# Editing a minibinder against a Crocinitomicaceae PLAT domain-containing protein

The binder covered a patch of strands and adjoining loops on its target, a PLAT domain-containing protein from Crocinitomicaceae. This surface offered several acidic side chains, a run of threonines and accessible backbone groups.

Target sequence: MNKSLLFTLLAVALFFTSCNKCDPTNSHGGEIIEDAIVKVIGYQAGENYITDQSNYDKLIEVSFDGGLNYSPVNFSKYAVFSLTTTASCSSGYDRNITLNKSDSTIIYNISITECETCKNNSTINNWVLTESIPSYYDEVIYEVDRN

Starting binder, 79 residues: QGRFPSDKEVNELRRVIKKAHPEASNRAVVVLEQFFVASREAREAVDMKTPDEVEAMTPEEFEAWLDEMEARIEAARAQ

Computed backbone of the complex, before any changes:
């Protein structure tokens, strides 16, 4: 087998593995309560950390049963985060909330995988629920990374 | 002079905007997300403001910058 044919086969194989890198799935990690679905009625784009309903002018509800029943969030037990992103409508979202003890910070990171360019972009607010976070953690850092 | 911002640079701008321009920060998140995504898809370099430049803006200057980016997004969509 000559070197030209071998390099051609390797190039084709690398091309196919690049096409197979893309697996747009959604995941929730760290402090995020994975089975909670947060719903907020009305326009709420931005970066939000909400620990009390009285400090937020839109009703925030949660479902723990796959969206069948919603009830107001109990902010004595829970907190809510949002982080608005824009990406193609075929994107996957890996959402993770972690605590950095040394810096007293909360990090809400979203890693977006854009596999196929659909013609439209989606802007979504990425509402998630956590358990209440101690007041020691007094700053939220919001990060979006694209793959 | 324009270039594509890295995710690290955009994330640093988020932090500075939230501290320096809290009243406009939620609007700014949406505008910047849409603008940078549109510029990257169109392969158009952007004239990136630095964190220091953004921090030094008055609220009126910052709102004008967001208005400029919104106008550029809207103009691109009208074509």
């Amino acid at each position: 087998m000559n070197k030209s044919l071998l390099f051609t086969l390797l190039a084709v194989a690398l091309f196919f593995t690049s096409c197979n890198k893309c697996d747009p799935t959604n995941s929730h990690g760290g402090e995020i309560i994975e089975d909670a679905i947060v719903k907020v009625i009305g326009y709420q784009a931005g970066e939000n950390y909400i620990t009390d309903q009285s400090n937020y002018d839109k009703l925030i509800e949660v479902s723990f049963d796959g969206g069948l029943n919603y009830s107001p969030v109990n902010f004595s037990k829970y907190a809510v985060f949002s982080l608005t992103t824009t990406a193609s409508c075929s994107s996957g979202y890996d959402r993770n909330i972690t605590l950095n003890k040394s810096d007293s910070t909360i990090i809400y990171n979203i890693s977006i995988t854009e596999c196929e360019t659909c013609k439209n972009n989606s802007t979504i607010n990425n509402w998630v629920l956590t358990e209440s976070i101690p007041s020691y953690y007094d700053e939220v850092i919001y990060e979006v990374d694209r793959n | 002079q324009g270039r594509f911002p890295s995710d690290k640079e955009v994330n640093e701008l988020r932090r500075v905007i939230k501290k320096a321009h809290p009243e406009a920060s939620n609007r700014a998140v949406v505008v910047l997300e849409q603008f940078f995504v549109a510029s990257r898809e169109a392969r158009e370099a952007v004239d990136m403001k630095t964190p220091d430049e953004v921090e030094a803006m008055t609220p009126e200057e910052f709102e004008a910058w967001l208005d400029e980016m919104e106008a550029r997004i809207e103009a691109a969509r009208a074509q």

Binder helix 1 ran along the target strand from Glu139 to Arg146 and reached Glu47, while helix 2 covered target Gly46, Glu47, Thr85, Thr86 and Asn121. All structures and outcomes here were computed, and none was checked by experiment. Each design was made from, and compared with, the best one so far, called the parent.

## Design 1: p.Asn26Asp

With p.Asn26Asp in helix 2, predicted binding was reduced. Binder Asn26 had hydrogen-bonded to the backbone of target Glu47, whereas aspartate bonded to target Gln44 and lay against Ala45 and Gly46. Replacing an amide that can donate hydrogen bonds with a negative charge probably suited this acidic neighbourhood poorly.

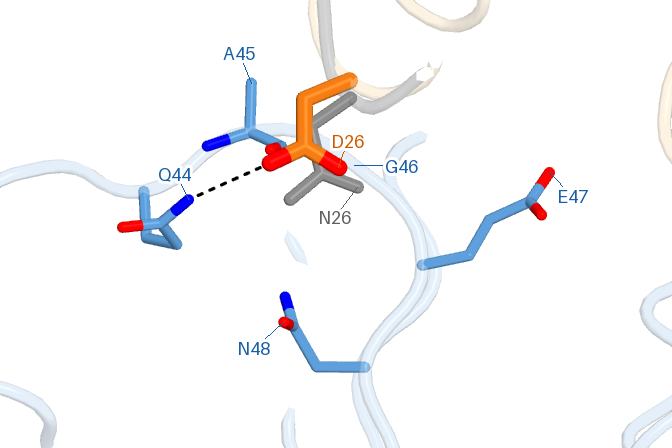
Binder p.Asn26Asp beside target Gln44 to Asn48, with the old side chain gray, the new one orange and target residues blue. The close-ups each come from a single predicted structure, whose polar contacts are dashed; the text follows the consensus of the predictions, so the two can differ.

## Design 2: p.Arg14Tyr and p.Glu33His

Combining p.Arg14Tyr in helix 1 with p.Glu33His in helix 2 gave a poorer predicted binder. Tyrosine only grazed target Glu47, where arginine had formed a salt bridge. Histidine hydrogen-bonded to target Arg146 and the Thr84 backbone, replacing glutamate's Arg146 salt bridge and Thr86 backbone bond. Binder Lys18 and Lys19 also lost polar contacts, and neither edit could be blamed separately.

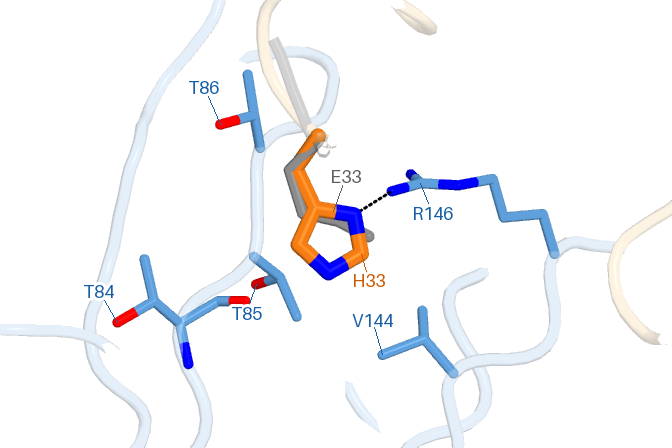
Binder p.Glu33His with target Thr84 to Thr86, Val144 and Arg146.

## Design 3: p.Val37Thr

The helix 2 edit p.Val37Thr reduced predicted binding. Threonine, similar in shape to valine but polar, kept the contact with target Thr86 and added one with Asn121, so the contacts did not explain the decline.

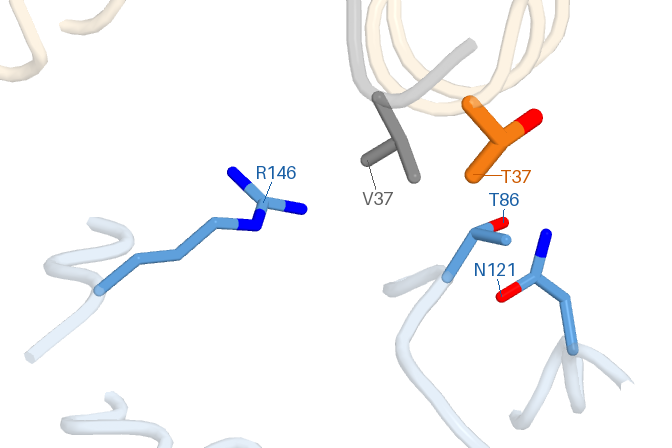
Binder p.Val37Thr near target Thr86, Asn121 and Arg146.

## Design 4: p.Asn26His

The design carrying p.Asn26His was a poorer predicted binder. The ring rested along the target's Gln44 to Gly46 loop and bonded to the backbone of Ala45 instead of Glu47. Binder Lys18 lost its own bond to that Glu47 backbone, suggesting that extra loop contact could not replace this anchoring.

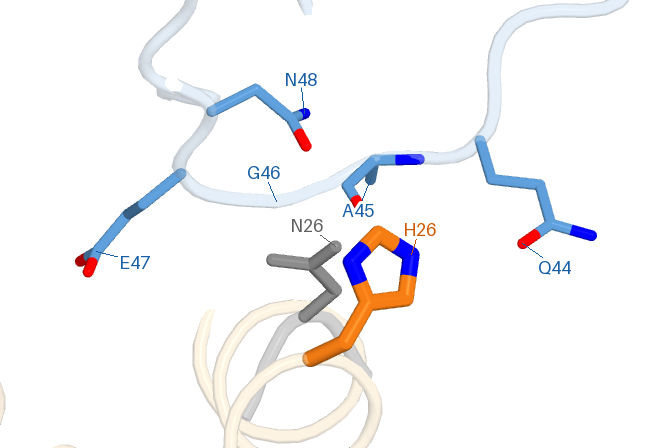
Binder p.Asn26His alongside target Gln44 to Asn48.

## Design 5: p.Asn11Leu

Predicted binding was greatly reduced by p.Asn11Leu in helix 1. Leucine still touched target Glu143 but could not reproduce asparagine's hydrogen bond to the Val144 backbone, a likely cause of the drop. Binder Lys18 and Lys19 lost polar contacts too, although binder Asp7 gained a salt bridge with target Arg146.

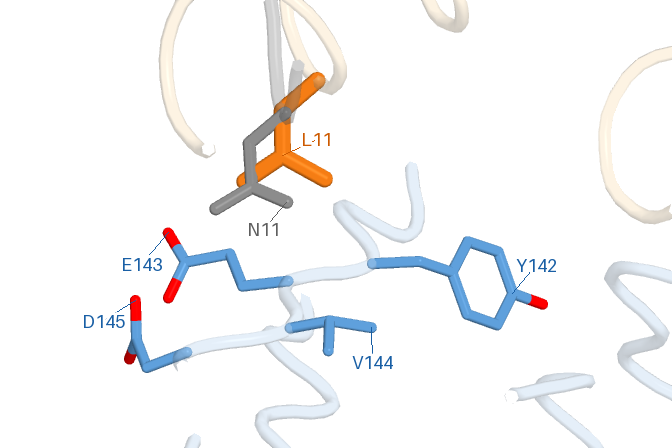
Binder p.Asn11Leu against target Tyr142 to Asp145.

## Design 6: p.Asn11Arg

At the same position, p.Asn11Arg reduced predicted binding. Arginine stayed against target Glu143 and formed a salt bridge with Asp145, but the Val144 backbone bond was again missing. Charge pairing may have softened the loss relative to leucine without making up for it.

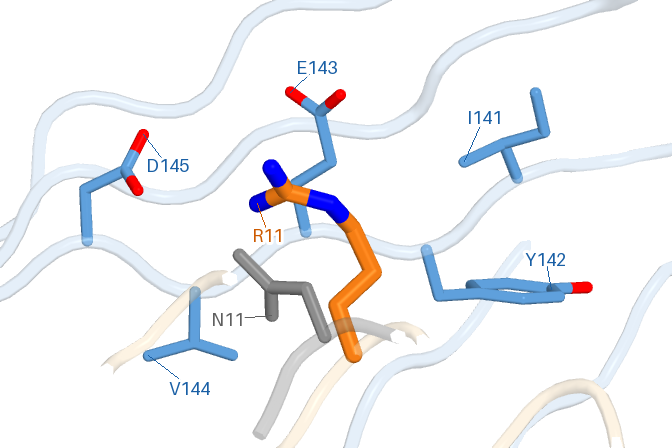
Binder p.Asn11Arg against target Ile141 to Asp145.

## Design 7: p.Val29Ala

With p.Val29Ala in helix 2, predicted binding was improved, and this design became the parent. Alanine gave up valine's contact with target Gly46 but kept Glu47. Binder Asn26 gained a hydrogen bond to target Asn48, and binder Val30 met target Thr84. The smaller side chain plausibly let the helix settle closer.

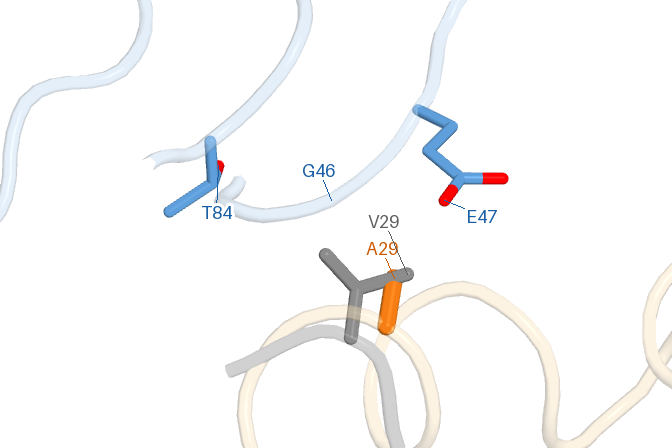
Binder p.Val29Ala with target Gly46, Glu47 and Thr84.

## Design 8: p.Asp7Glu and p.Arg40Lys

Together, p.Asp7Glu in helix 1 and p.Arg40Lys in helix 2 made a much poorer predicted binder. Glutamate kept the bond to the target Arg146 backbone and remained near the like-charged Asp145. Lysine made no lasting contact, whereas arginine had sat near target Arg146. Binder Val30 lost target Thr84, and binder Glu41 lost its bond to target Asn121, hinting at a shift that either edit could have caused.

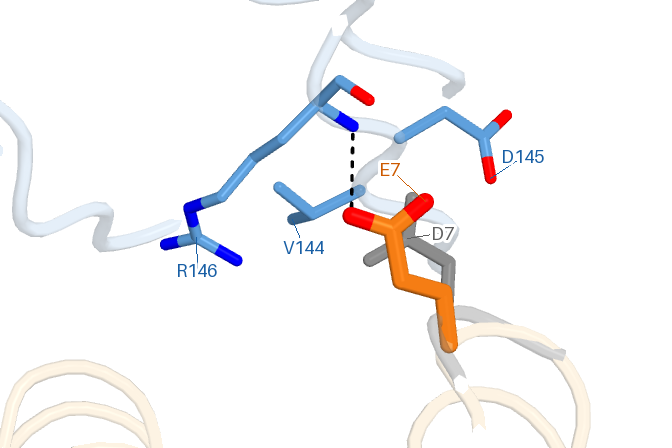
Binder p.Asp7Glu beside target Val144, Asp145 and Arg146.

## Design 9: p.Glu12Lys and p.Ala29Val

Pairing p.Glu12Lys in helix 1 with p.Ala29Val reduced predicted binding. Binder position 12 had no stable target contact in either form. Valine again touched target Gly46, while binder Arg14 and Lys18 lost contact with target Val144 and Tyr142, respectively. This fitted design 7's preference for alanine, though the charge reversal might also have contributed.

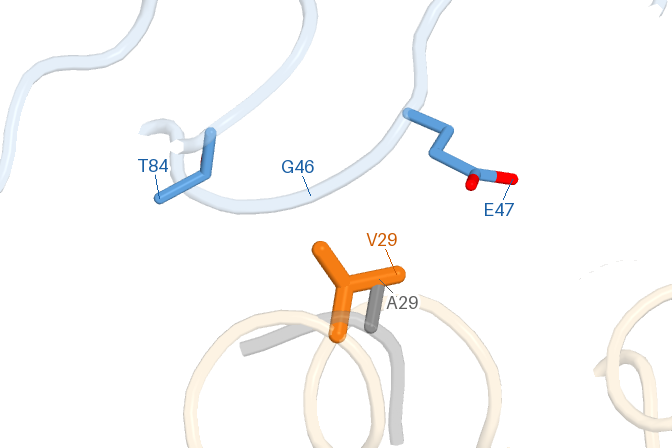
Binder p.Ala29Val with target Gly46, Glu47 and Thr84.

## Design 10: p.Glu33Thr

The edit p.Glu33Thr produced a better predicted binder and was carried forward. Threonine gave up the salt bridge with target Arg146, but kept the Thr86 backbone bond and nestled against Thr86 as well as Thr85. Binder Asn26 also reached target Ala45. A compact fit against the threonines apparently mattered more than the charge pair.

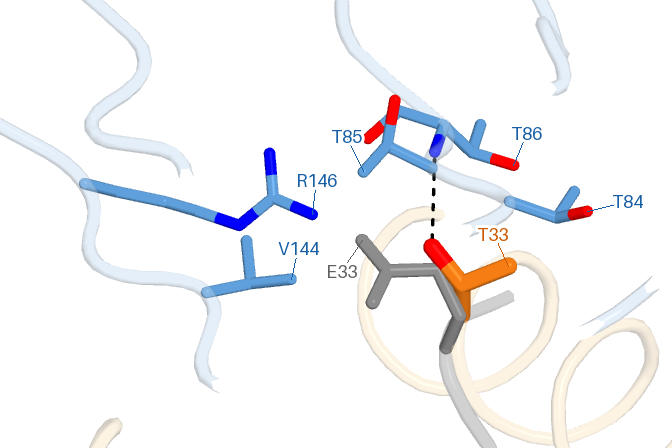
Binder p.Glu33Thr with target Thr84 to Thr86, Val144 and Arg146.

## Design 11: p.Phe36Leu and p.Glu41Asp

After p.Phe36Leu and p.Glu41Asp, both in helix 2, predicted binding was improved, and both edits entered the parent. Neither residue at binder position 36 steadily touched the target, and the shorter Asp41 preserved the hydrogen bond to target Asn121. Binder Arg14 gained close contact with target Glu47 and Tyr142, as did binder Val37 with target Asn121. The helices may have seated better, but the credit could not be divided.

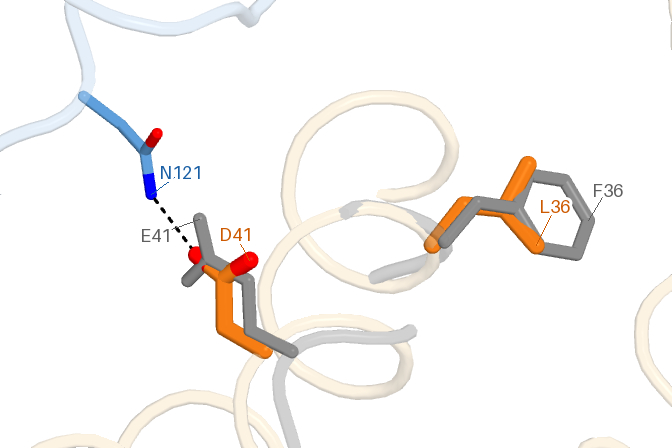
Binder p.Glu41Asp and p.Phe36Leu with target Asn121.

## Design 12: p.Arg77Gln

Predicted binding was essentially unchanged by p.Arg77Gln in helix 4, so the parent stayed. Neither side chain engaged the target, and the loss of binder Val37's contact with target Asn121 had no evident cost.

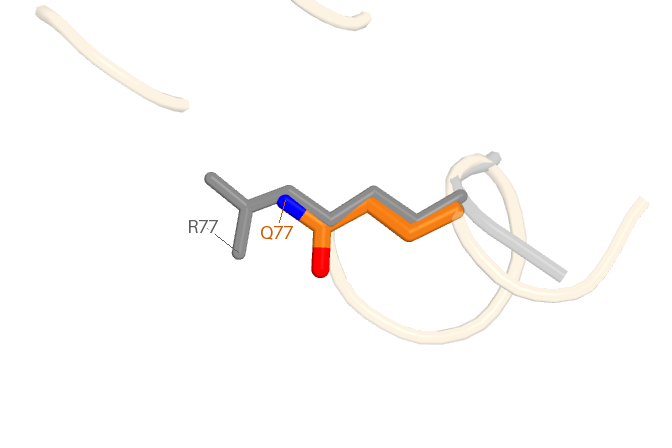
Binder p.Arg77Gln, with no target residue near enough to draw.

## Design 13: p.Arg40Pro

Introducing p.Arg40Pro gave a poorer predicted binder. In the parent, this arginine formed a salt bridge with target Glu114 despite lying near Arg146. Proline held no target contact, binder Gln34 lost its bond to target Thr123, and binder Arg14 lost some packing. Proline lacks a backbone NH, so it may also have disturbed helix 2.

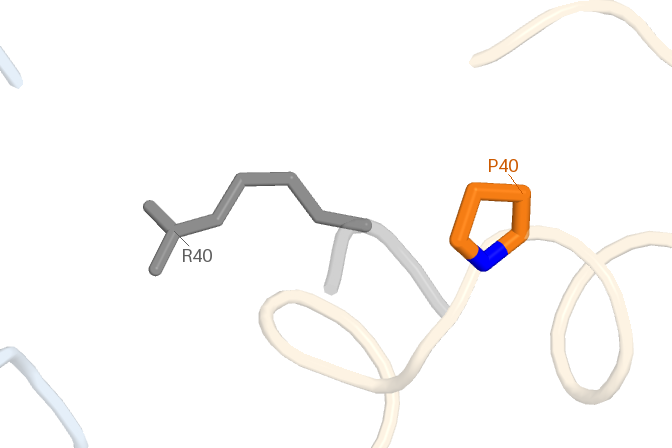
Binder p.Arg40Pro, with the old binder overlaid on the new pose and no target residue near enough to draw.

## Design 14: p.Ala29Ser and p.Thr33Glu

The combination of p.Ala29Ser and p.Thr33Glu reduced predicted binding. Serine added a hydrogen bond to target Glu47, and glutamate recovered the Arg146 salt bridge, but the snug fit against target Thr84 to Thr86 disappeared. Binder Asn26 also lost its bond to target Asn48. This agreed with design 10, leaving serine's own effect unresolved.

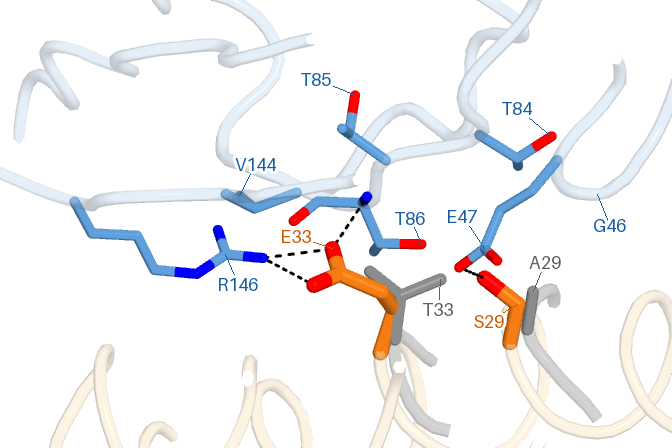
Binder p.Thr33Glu and p.Ala29Ser with target Gly46, Glu47, Thr84 to Thr86, Val144 and Arg146.

## Design 15: p.Asp7Asn and p.Asn11His

With p.Asp7Asn and p.Asn11His, predicted binding was sharply reduced. In the parent, binder Asp7 bonded to the target Arg146 backbone, and binder Asn11 to target Asp145 and the Val144 backbone. The edited binder could not be placed reliably, so its contacts were uninterpretable. Losing Asn11 was a plausible cause given designs 5 and 6, but was not isolated here.

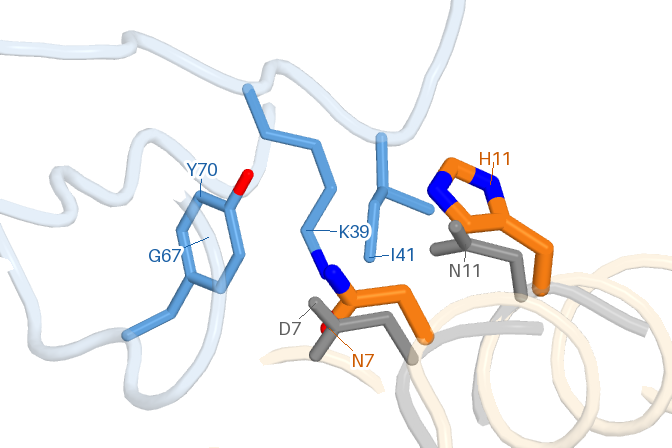
Binder p.Asn11His and p.Asp7Asn, with the old binder overlaid on the new pose, near target Lys39, Ile41, Gly67 and Tyr70.

## Design 16: p.Lys18Tyr

The helix 1 edit p.Lys18Tyr yielded a poorer predicted binder. Tyrosine leaned against target Glu47 and Tyr142 but lacked lysine's bond to the Glu47 backbone, and binder Arg15 lost its salt bridge with target Glu139. A flexible, positive donor probably suited this acidic area better than a ring.

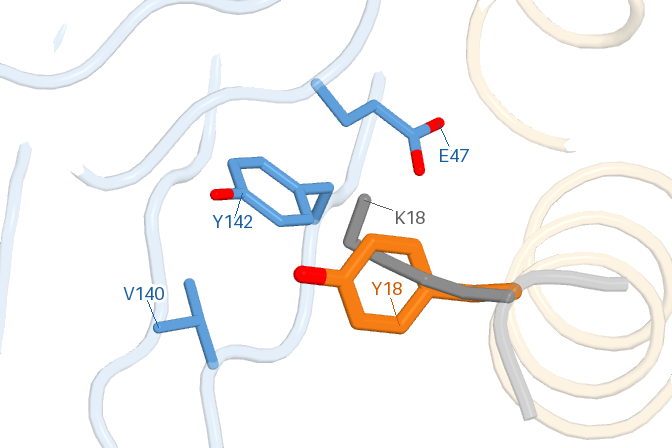
Binder p.Lys18Tyr among target Glu47, Val140 and Tyr142.

## Design 17: p.Asn26Leu

The design with p.Asn26Leu was a far poorer predicted binder, and its position on the target was uncertain. The parent's asparagine had hydrogen-bonded to target Asn48 and the Glu47 backbone, which leucine's side chain cannot do. Taken with the aspartate and histidine results, this suggested a specific need for the amide.

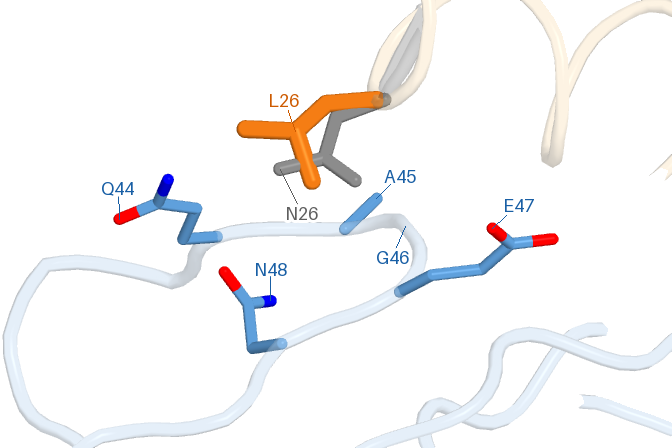
Binder p.Asn26Leu with target Gln44 to Asn48.

## Design 18: p.Arg14Lys

The edit p.Arg14Lys left predicted binding about the same and was not kept. Lysine preserved the salt bridge with target Glu47 but lost contact with Tyr142. Binder Asp7 gained a salt bridge with target Arg146, perhaps offsetting polar contacts lost by binder Arg15 and Lys18. Either positive side chain seemed adequate here.

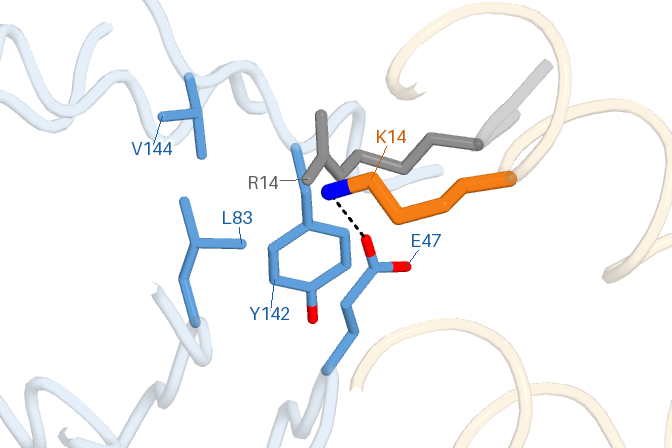
Binder p.Arg14Lys with target Glu47, Leu83, Tyr142 and Val144.

## The final design and what this target wants

Design 11 was the best overall. Carrying p.Val29Ala, p.Glu33Thr, p.Phe36Leu and p.Glu41Asp, it was a far better predicted binder than the start, with a confidently modelled interface.

Final sequence: QGRFPSDKEVNELRRVIKKAHPEASNRAAVVLTQFLVASRDAREAVDMKTPDEVEAMTPEEFEAWLDEMEARIEAARAQ

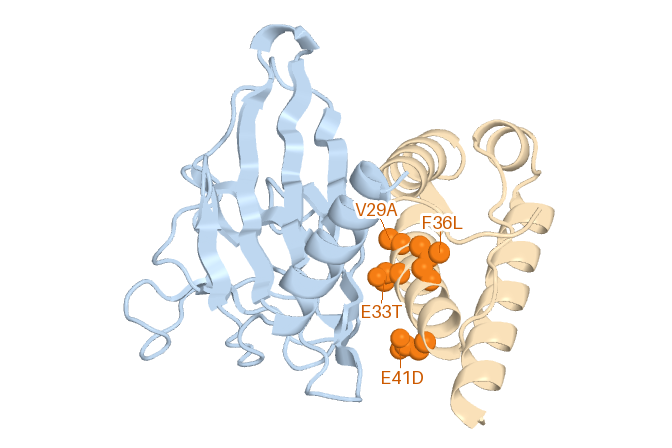
The whole final complex, with the target pale blue, the binder pale orange and side chains that differ from the start as orange spheres.

The predictions favored side chains that hydrogen-bonded to the target's backbone, above all binder Asn11 to target Val144 and binder Asn26 to target Glu47. They also favored positive residues at binder positions 14 and 18, facing target Glu47. Binder Asp7 bonded to the target Arg146 backbone, but was never edited alone.

On binder helix 2, the predictions favored compact side chains: alanine at 29, threonine at 33 against the target's threonines, and valine over threonine at 37. Binder Leu36 and Asp41 were supported only as a pair.

The changes to avoid, by these predictions, were replacing either anchoring asparagine, especially with leucine, and placing tyrosine at binder position 18 or proline at 40. A salt bridge did not appear worth the loss of a backbone bond at position 11 or a close fit at position 33.